Mutating a minibinder against a bacterial HepT-like protein

The target is a HepT-like domain-containing protein from bacteria, and the sequence used here may represent just one domain.

Target sequence: MTPERAFARRLAAEIEHELARLEQLRKELATAPSADDTFTLRARGSMLHDFYSGIERVFVRIAEELNGGVPQGEQWHRQIVTDMSLEIPGVRPAVIDAALAEELADYLRFRHVFRNVYGSLLQAERMRPLEERLPRVLAAFLTQVRTFLAWMTGEPAD

The site includes two target loops, N67 to Q72 and L86 to P93. Helices supply the rest, including the nonpolar F7, L66, W151 and M152 and the acidic E4, E65 and D83. The binder is a 94-residue miniprotein.

Starting binder: MTLRGRLRVFLSGRGDPARDAQRVARHIYDAQRRMALRGFTVSPRLQREQGDAHLRYKGLLDDPGALRQTVLDVVRAFREVLRAYRADRRRRAR

Predicted structure:
Amino acid sequence: MTPERAFARRLAAEIEHELARLEQLRKELATAPSADDTFTLRARGSMLHDFYSGIERVFVRIAEELNGGVPQGEQWHRQIVTDMSLEIPGVRPAVIDAALAEELADYLRFRHVFRNVYGSLLQAERMRPLEERLPRVLAAFLTQVRTFLAWMTGEPAD
Amino acid sequence: MTLRGRLRVFLSGRGDPARDAQRVARHIYDAQRRMALRGFTVSPRLQREQGDAHLRYKGLLDDPGALRQTVLDVVRAFREVLRAYRADRRRRAR
């Protein structure tokens, strides 16, 4: 096995591990109580936080290995999502499309709120759309990332 | 610092080879990202060939005997992308 294929397969395996954890989180959120009391909202908010954090870990691994590191600057959380939607000449195709990047920005904004406010200030009406969209957003993410992984390893995309 | 400066530091061997190699690769990535923002793309063949050169460099980061040549190969492949980019810019500037 060539060094480039061996490296690509190791990176792909790491990313697939994260994708499996994201799917498990989707299943857990689907069974979470939908009540709007403070305890339940905190639990659901934590799940939305962890969902985006898992997606970000995938992007960080790709950036570290293929982009020469994560973006520098105060806005790197937004920049890394944007970078994943770019085809970079001589490096890699886009990892996700622009529409998915825009949907993920909503989850990034919520994670910022979740980290910076007391849980008693979480608002069910702001969280509900994110929760409702999550299965579709994750499905798109899985499909697009796996298409990227097939390119990276040199294997046919399904 | 310039790409030439980053490459000189790497080739000197005075620092951490893996760190210095990553700084070269990061400089190249930043340049290619700017090309992407301007709408420039390369042929599928060049994309695959340079992509594989980069993956090879990553796969050999722990082999100091091979790292020097793989970094030089990444730089050489970048120069081909840069040449294609400059040719594209000249055609558009007319």

All structures and binding outcomes here come from computation, and none has been measured. Each mutant is made from the best design so far, called the incumbent, and compared with it.

Binder D52, in helix 3, lies near the like charge of target E4. What does D52E do?

Result: The mutant performs about the same in silico and is not kept. E52 only grazes target E4, and binder R48 loses its hold on target W151. A longer side chain with the same charge probably leaves the electrostatics much as they were.

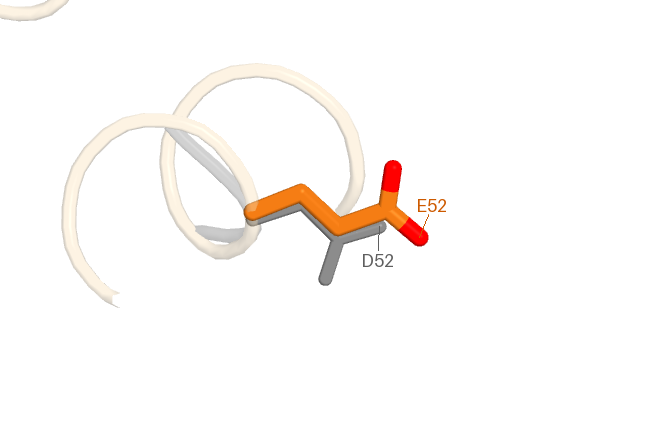
Binder mutation D52E, with no target residue near enough to draw; close-ups show the old side chain in gray, the new one in orange and target residues in blue. Only one of the repeated predictions is pictured each time, with dashes for its possible hydrogen bonds; the discussion ignores those that don't recur across predictions.

Binder I28, in helix 2, has no steady contact with the target. How does I28M fare?

Result: It outperforms the start in silico and becomes the incumbent. M28 makes no steady contact either. Binder H54 gains a hydrogen bond to the backbone of target L66, while binder Q32 stops leaning on target P89. These shifts do not clearly explain the gain, which may be indirect.

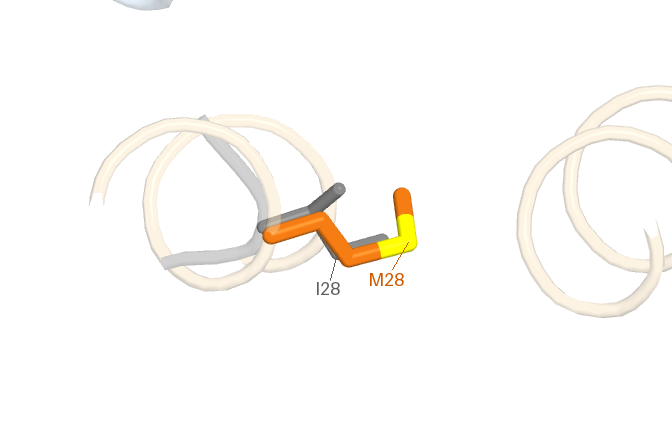
Binder mutation I28M, with no target residue close enough to show.

Binder Q47, in helix 3, hydrogen-bonds to the backbone of target I88, G90 and R92 and rests against P89 and R92. What follows from Q47M?

Result: Predicted binding is essentially unchanged, and Q47 stays. Methionine cannot keep those hydrogen bonds, but it lies along target E87 and G90 to P93. The added packing may make up for them.

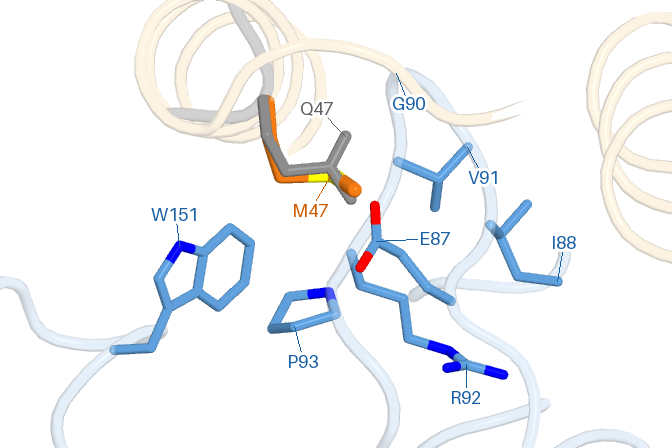
Binder mutation Q47M beside target E87, I88, G90 to P93 and W151.

Binder Q50, in helix 3, touches target G90, while binder R68, in helix 4, has no steady target contact. What happens with Q50Y and R68P together?

Result: The mutant is expected to be a far weaker binder and is dropped. Y50 reaches target G90 and V91, P68 makes no steady contact, and binder L55 loses target M152. Proline lacks the backbone NH that a helix uses for hydrogen bonding, so a disturbed helix 4 is plausible, though neither mutation is tested alone.

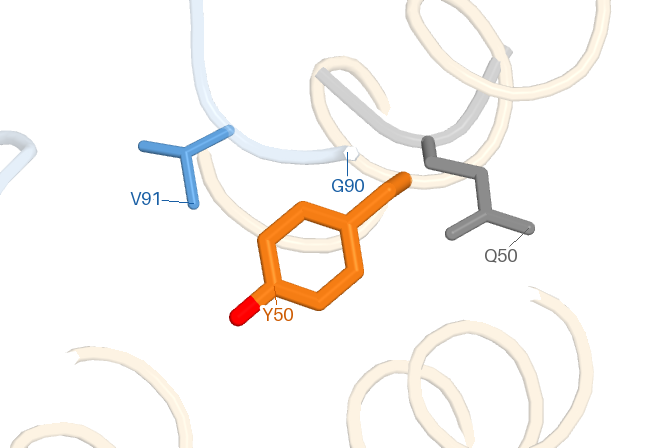
Binder mutation Q50Y with target G90 and V91.

Binder R33, in helix 2, lies against target D83 and forms a salt bridge with it. What is the effect of R33N?

Result: The change is computed to be unfavorable, so R33 remains. N33 hydrogen-bonds to the backbone of target N67, but the salt bridge is gone. Binder Y29 also loses its hydrogen bond to target N67, and binder L37 loses target L86. A short, neutral amide apparently cannot replace a long, positive side chain here.

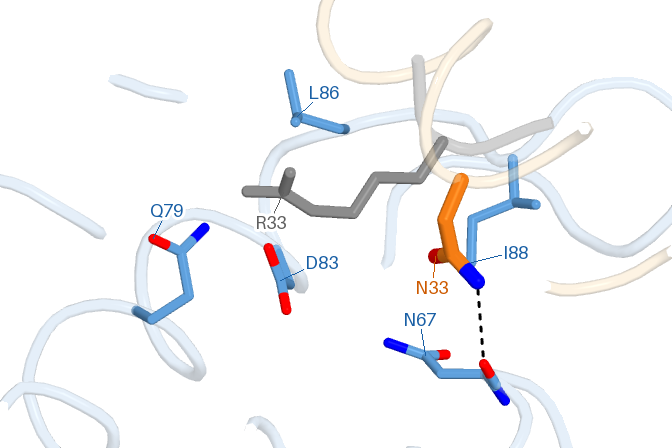
Binder mutation R33N among target N67, Q79, D83, L86 and I88.

Binder R26, in helix 2, touches target G68 and hydrogen-bonds to its backbone. Binder K58, in helix 3, lies against target F7 and E65, forming a salt bridge with the latter. How does R26M with K58V compare?

Result: It underperforms by a wide margin in silico and is discarded. The model cannot place this mutant on the target with confidence, so no new contacts can be read. Both mutations remove a positive charge and a polar link to the target, and this pair alone cannot show which matters more.

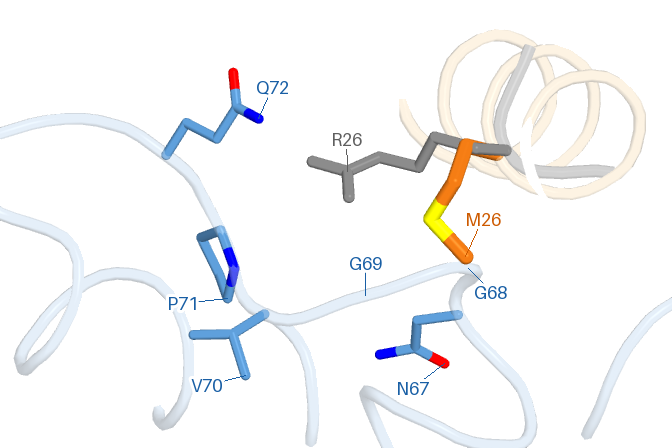
Binder mutation R26M, overlaid on the earlier design's pose, beside target N67 to Q72.

Binder F40, in a loop, rests on target P89, and binder D52 only brushes target E4. What comes of combining F40S and D52R?

Result: The pair is predicted to destabilize the complex and is not carried forward. R52 forms a salt bridge with target E4, but S40 hardly reaches P89. Binder R48 loses target W151, and binder H54 loses its hydrogen bond to target L66. The losses may together outweigh the new charge pair, although the blame cannot be assigned to either mutation.

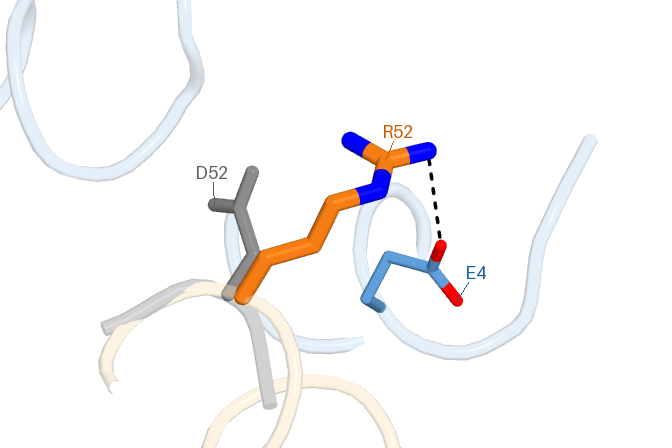
Binder mutation D52R with target E4.

Binder Q47 still hydrogen-bonds to the backbone of target I88, G90 and R92. What does the branched side chain of Q47I bring?

Result: The mutant is level with the incumbent in silico, which stays. I47 gives up those bonds and nestles against target E87, P89, R92 and P93. As with methionine, nonpolar contact seems a fair exchange for hydrogen bonding.

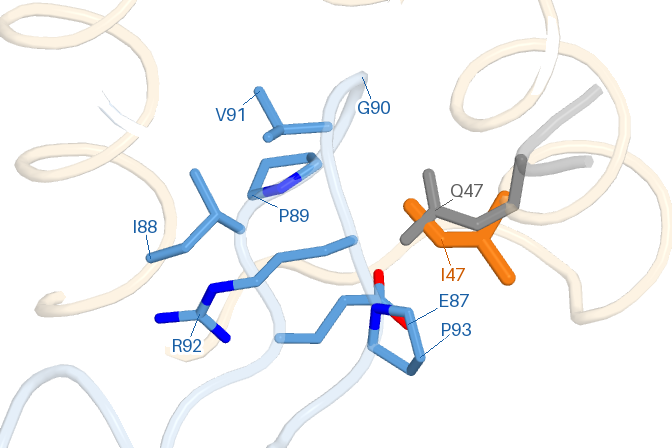
Binder mutation Q47I along target E87 to P93.

In binder helix 3, G51 makes only faint contact with target G90, V91 and W151, and G59 with target P3 and F7. What do G51F and G59A do together?

Result: This mutant is expected to be a stronger binder and takes over as the incumbent, retaining M28. F51 settles against target L66, W151 and M152, and A59 against P3 and F7. New hydrogen bonds link binder Q22 to the backbone of target G68 and binder Y29 to target D83, while a few other contacts lapse. Both mutations probably fill space beside nonpolar surface, and replacing glycine tends to steady a helix. Their separate shares are unknown.

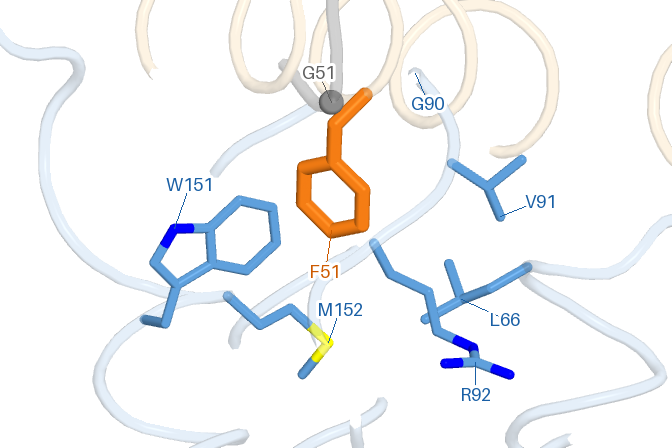
Binder mutation G51F with target L66, G90 to R92, W151 and M152.

Binder Y29, in helix 2, hydrogen-bonds to target N67 and D83 and lies against N67, I88 and V91. Binder F40 rests on target P89. What is the outcome of Y29F with F40V?

Result: The pair is computed to be roughly neutral and is not adopted. F29 keeps the ring contacts without the hydrogen bonds, and V40 scarcely meets target P89. The tyrosine hydroxyl and the ring at position 40 both appear dispensable, which suggests that lost P89 contact alone does not explain the earlier F40S and D52R result.

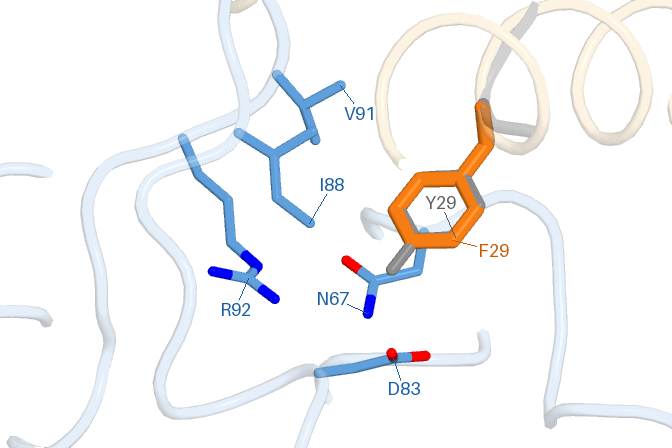
Binder mutation Y29F among target N67, D83, I88, V91 and R92.

Binder R26 now hydrogen-bonds to the backbone of target G68 and V70. What does R26M do by itself?

Result: Predicted binding holds about steady, and the incumbent is retained. M26 trades the hydrogen bonds for contact with target G68 and G69. This points to K58V, or the combination, as the cause of the earlier large loss, though the incumbent has changed since then.

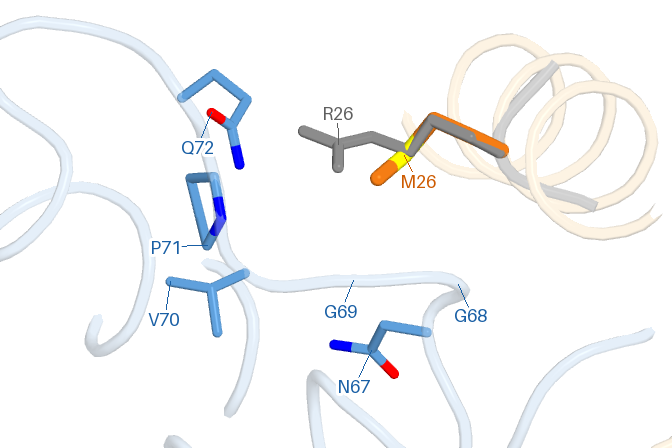
Binder mutation R26M next to target N67 to Q72.

Binder V81, in helix 4, touches target P89. How does V81I compare?

Result: It neither outperforms nor underperforms in silico, so V81 stays. I81 meets target G90 instead, and binder Q47 loses contact with target W151. The extra carbon seems to shift the contact without improving it.

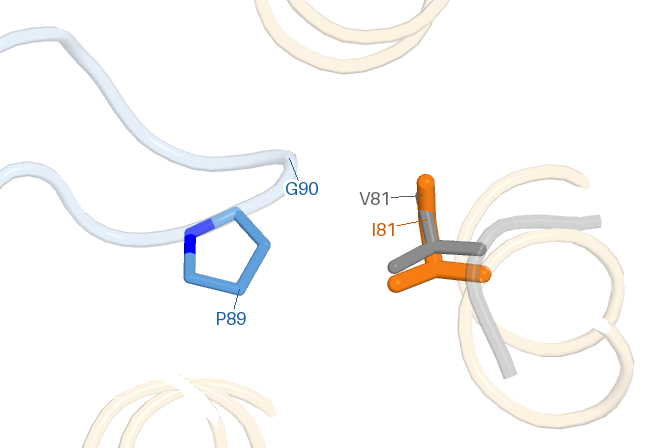
Binder mutation V81I with target P89 and G90.

Binder A36, in helix 2, sits against target I88. What follows from A36T?

Result: No real change is predicted, and the mutation is set aside. T36 still touches target I88. Binder F51 gains contact with target R92, while binder R33 and L37 lose target Q79 and L86, respectively. There appears to be room for threonine, but little benefit.

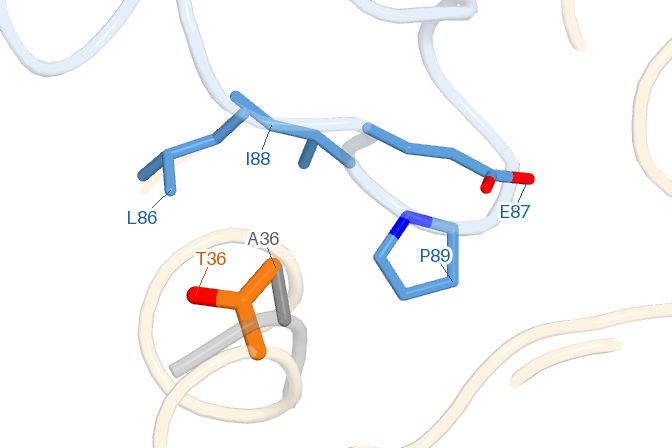
Binder mutation A36T beside target L86 to P89.

Binder Q22, in helix 2, hydrogen-bonds to the backbone of target G68. Binder K58 touches target F7 and pairs its charge with E65. What happens with Q22E and K58Y?

Result: The combination is computed to be strongly unfavorable and is dropped. E22 has no steady target contact. Y58 touches target F7, E65 and L66 and hydrogen-bonds to the G68 backbone, but forms no salt bridge. Both mutants lacking K58 fare much worse, suggesting that its charge matters, although each carries a second mutation. Here the added acid may also suit the target's nearby glutamates poorly.

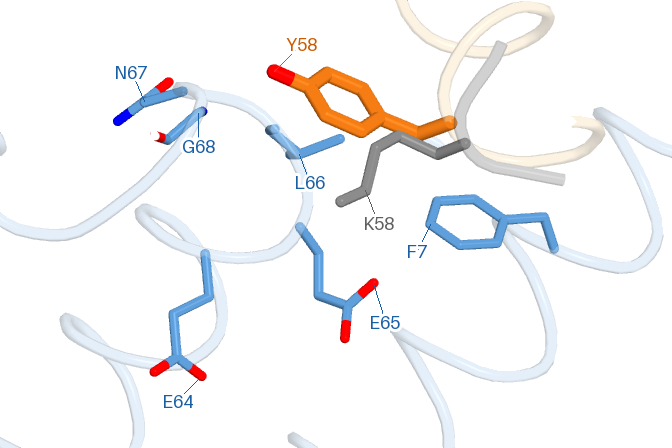
Binder mutation K58Y with target F7 and E64 to G68.

Binder M35, in helix 2, and binder V42, in a loop, both press against target P89. What is the effect of M35R with V42F?

Result: The pair is predicted to destabilize the complex greatly and is not kept. R35 has no steady target contact, F42 covers target P89 and G90, and binder Q47 loses contact with G90 and its hydrogen bond to target V91. A charge may fit poorly in this nonpolar cluster, or the ring may crowd the target loop. The two effects cannot be separated.

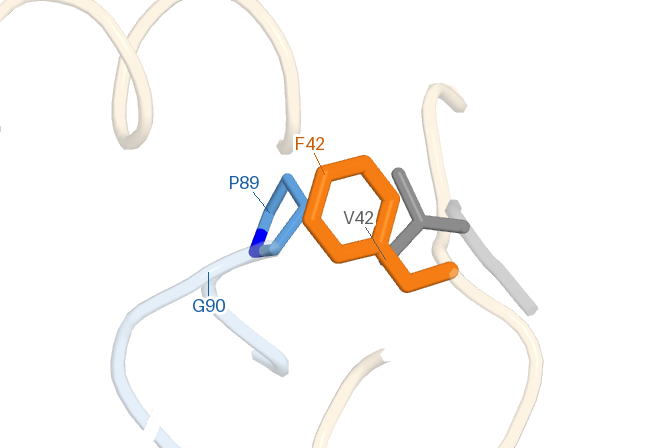
Binder mutation V42F against target P89 and G90.

The best design overall carries I28M, G51F and G59A. It far outperforms the start in silico, and its interface is modelled with confidence.

Final binder: MTLRGRLRVFLSGRGDPARDAQRVARHMYDAQRRMALRGFTVSPRLQREQFDAHLRYKALLDDPGALRQTVLDVVRAFREVLRAYRADRRRRAR

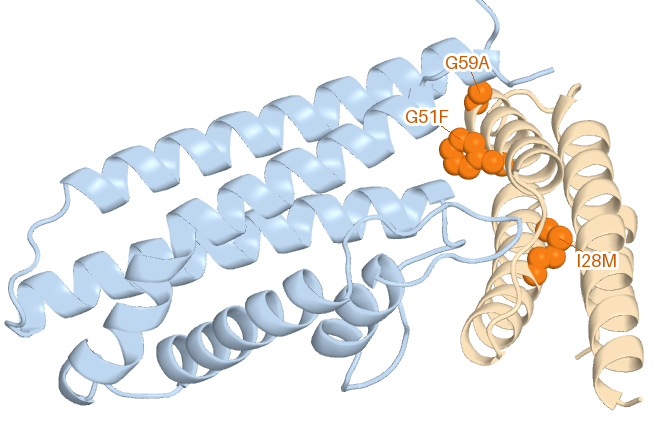
The final complex, with the target in pale blue, the binder in pale orange and side chains that differ from the start as orange spheres.

For this target, the predictions favor nonpolar packing supported by well-placed positive charges. On binder helix 3, they favor phenylalanine at 51 against target L66, W151 and M152, together with alanine at 59 against target P3 and F7. They favor binder R33 opposite target D83 and, less certainly, binder K58 opposite target E65. Methionine at binder position 28 helps without a steady contact.

Around the target's L86 to P93 loop, the predictions support keeping binder M35 and V42 and an aromatic ring at 29. Binder positions 26, 36, 40, 47 and 81 tolerate the nonpolar or small replacements described, apart from an unresolved F40S, but show no gain from them. The changes to avoid are removing the salt bridges to target D83 and E65 and, judging only from paired mutations, putting proline in helix 4 or adding charge and bulk around target P89. An extra contact or salt bridge does not by itself ensure better predicted binding.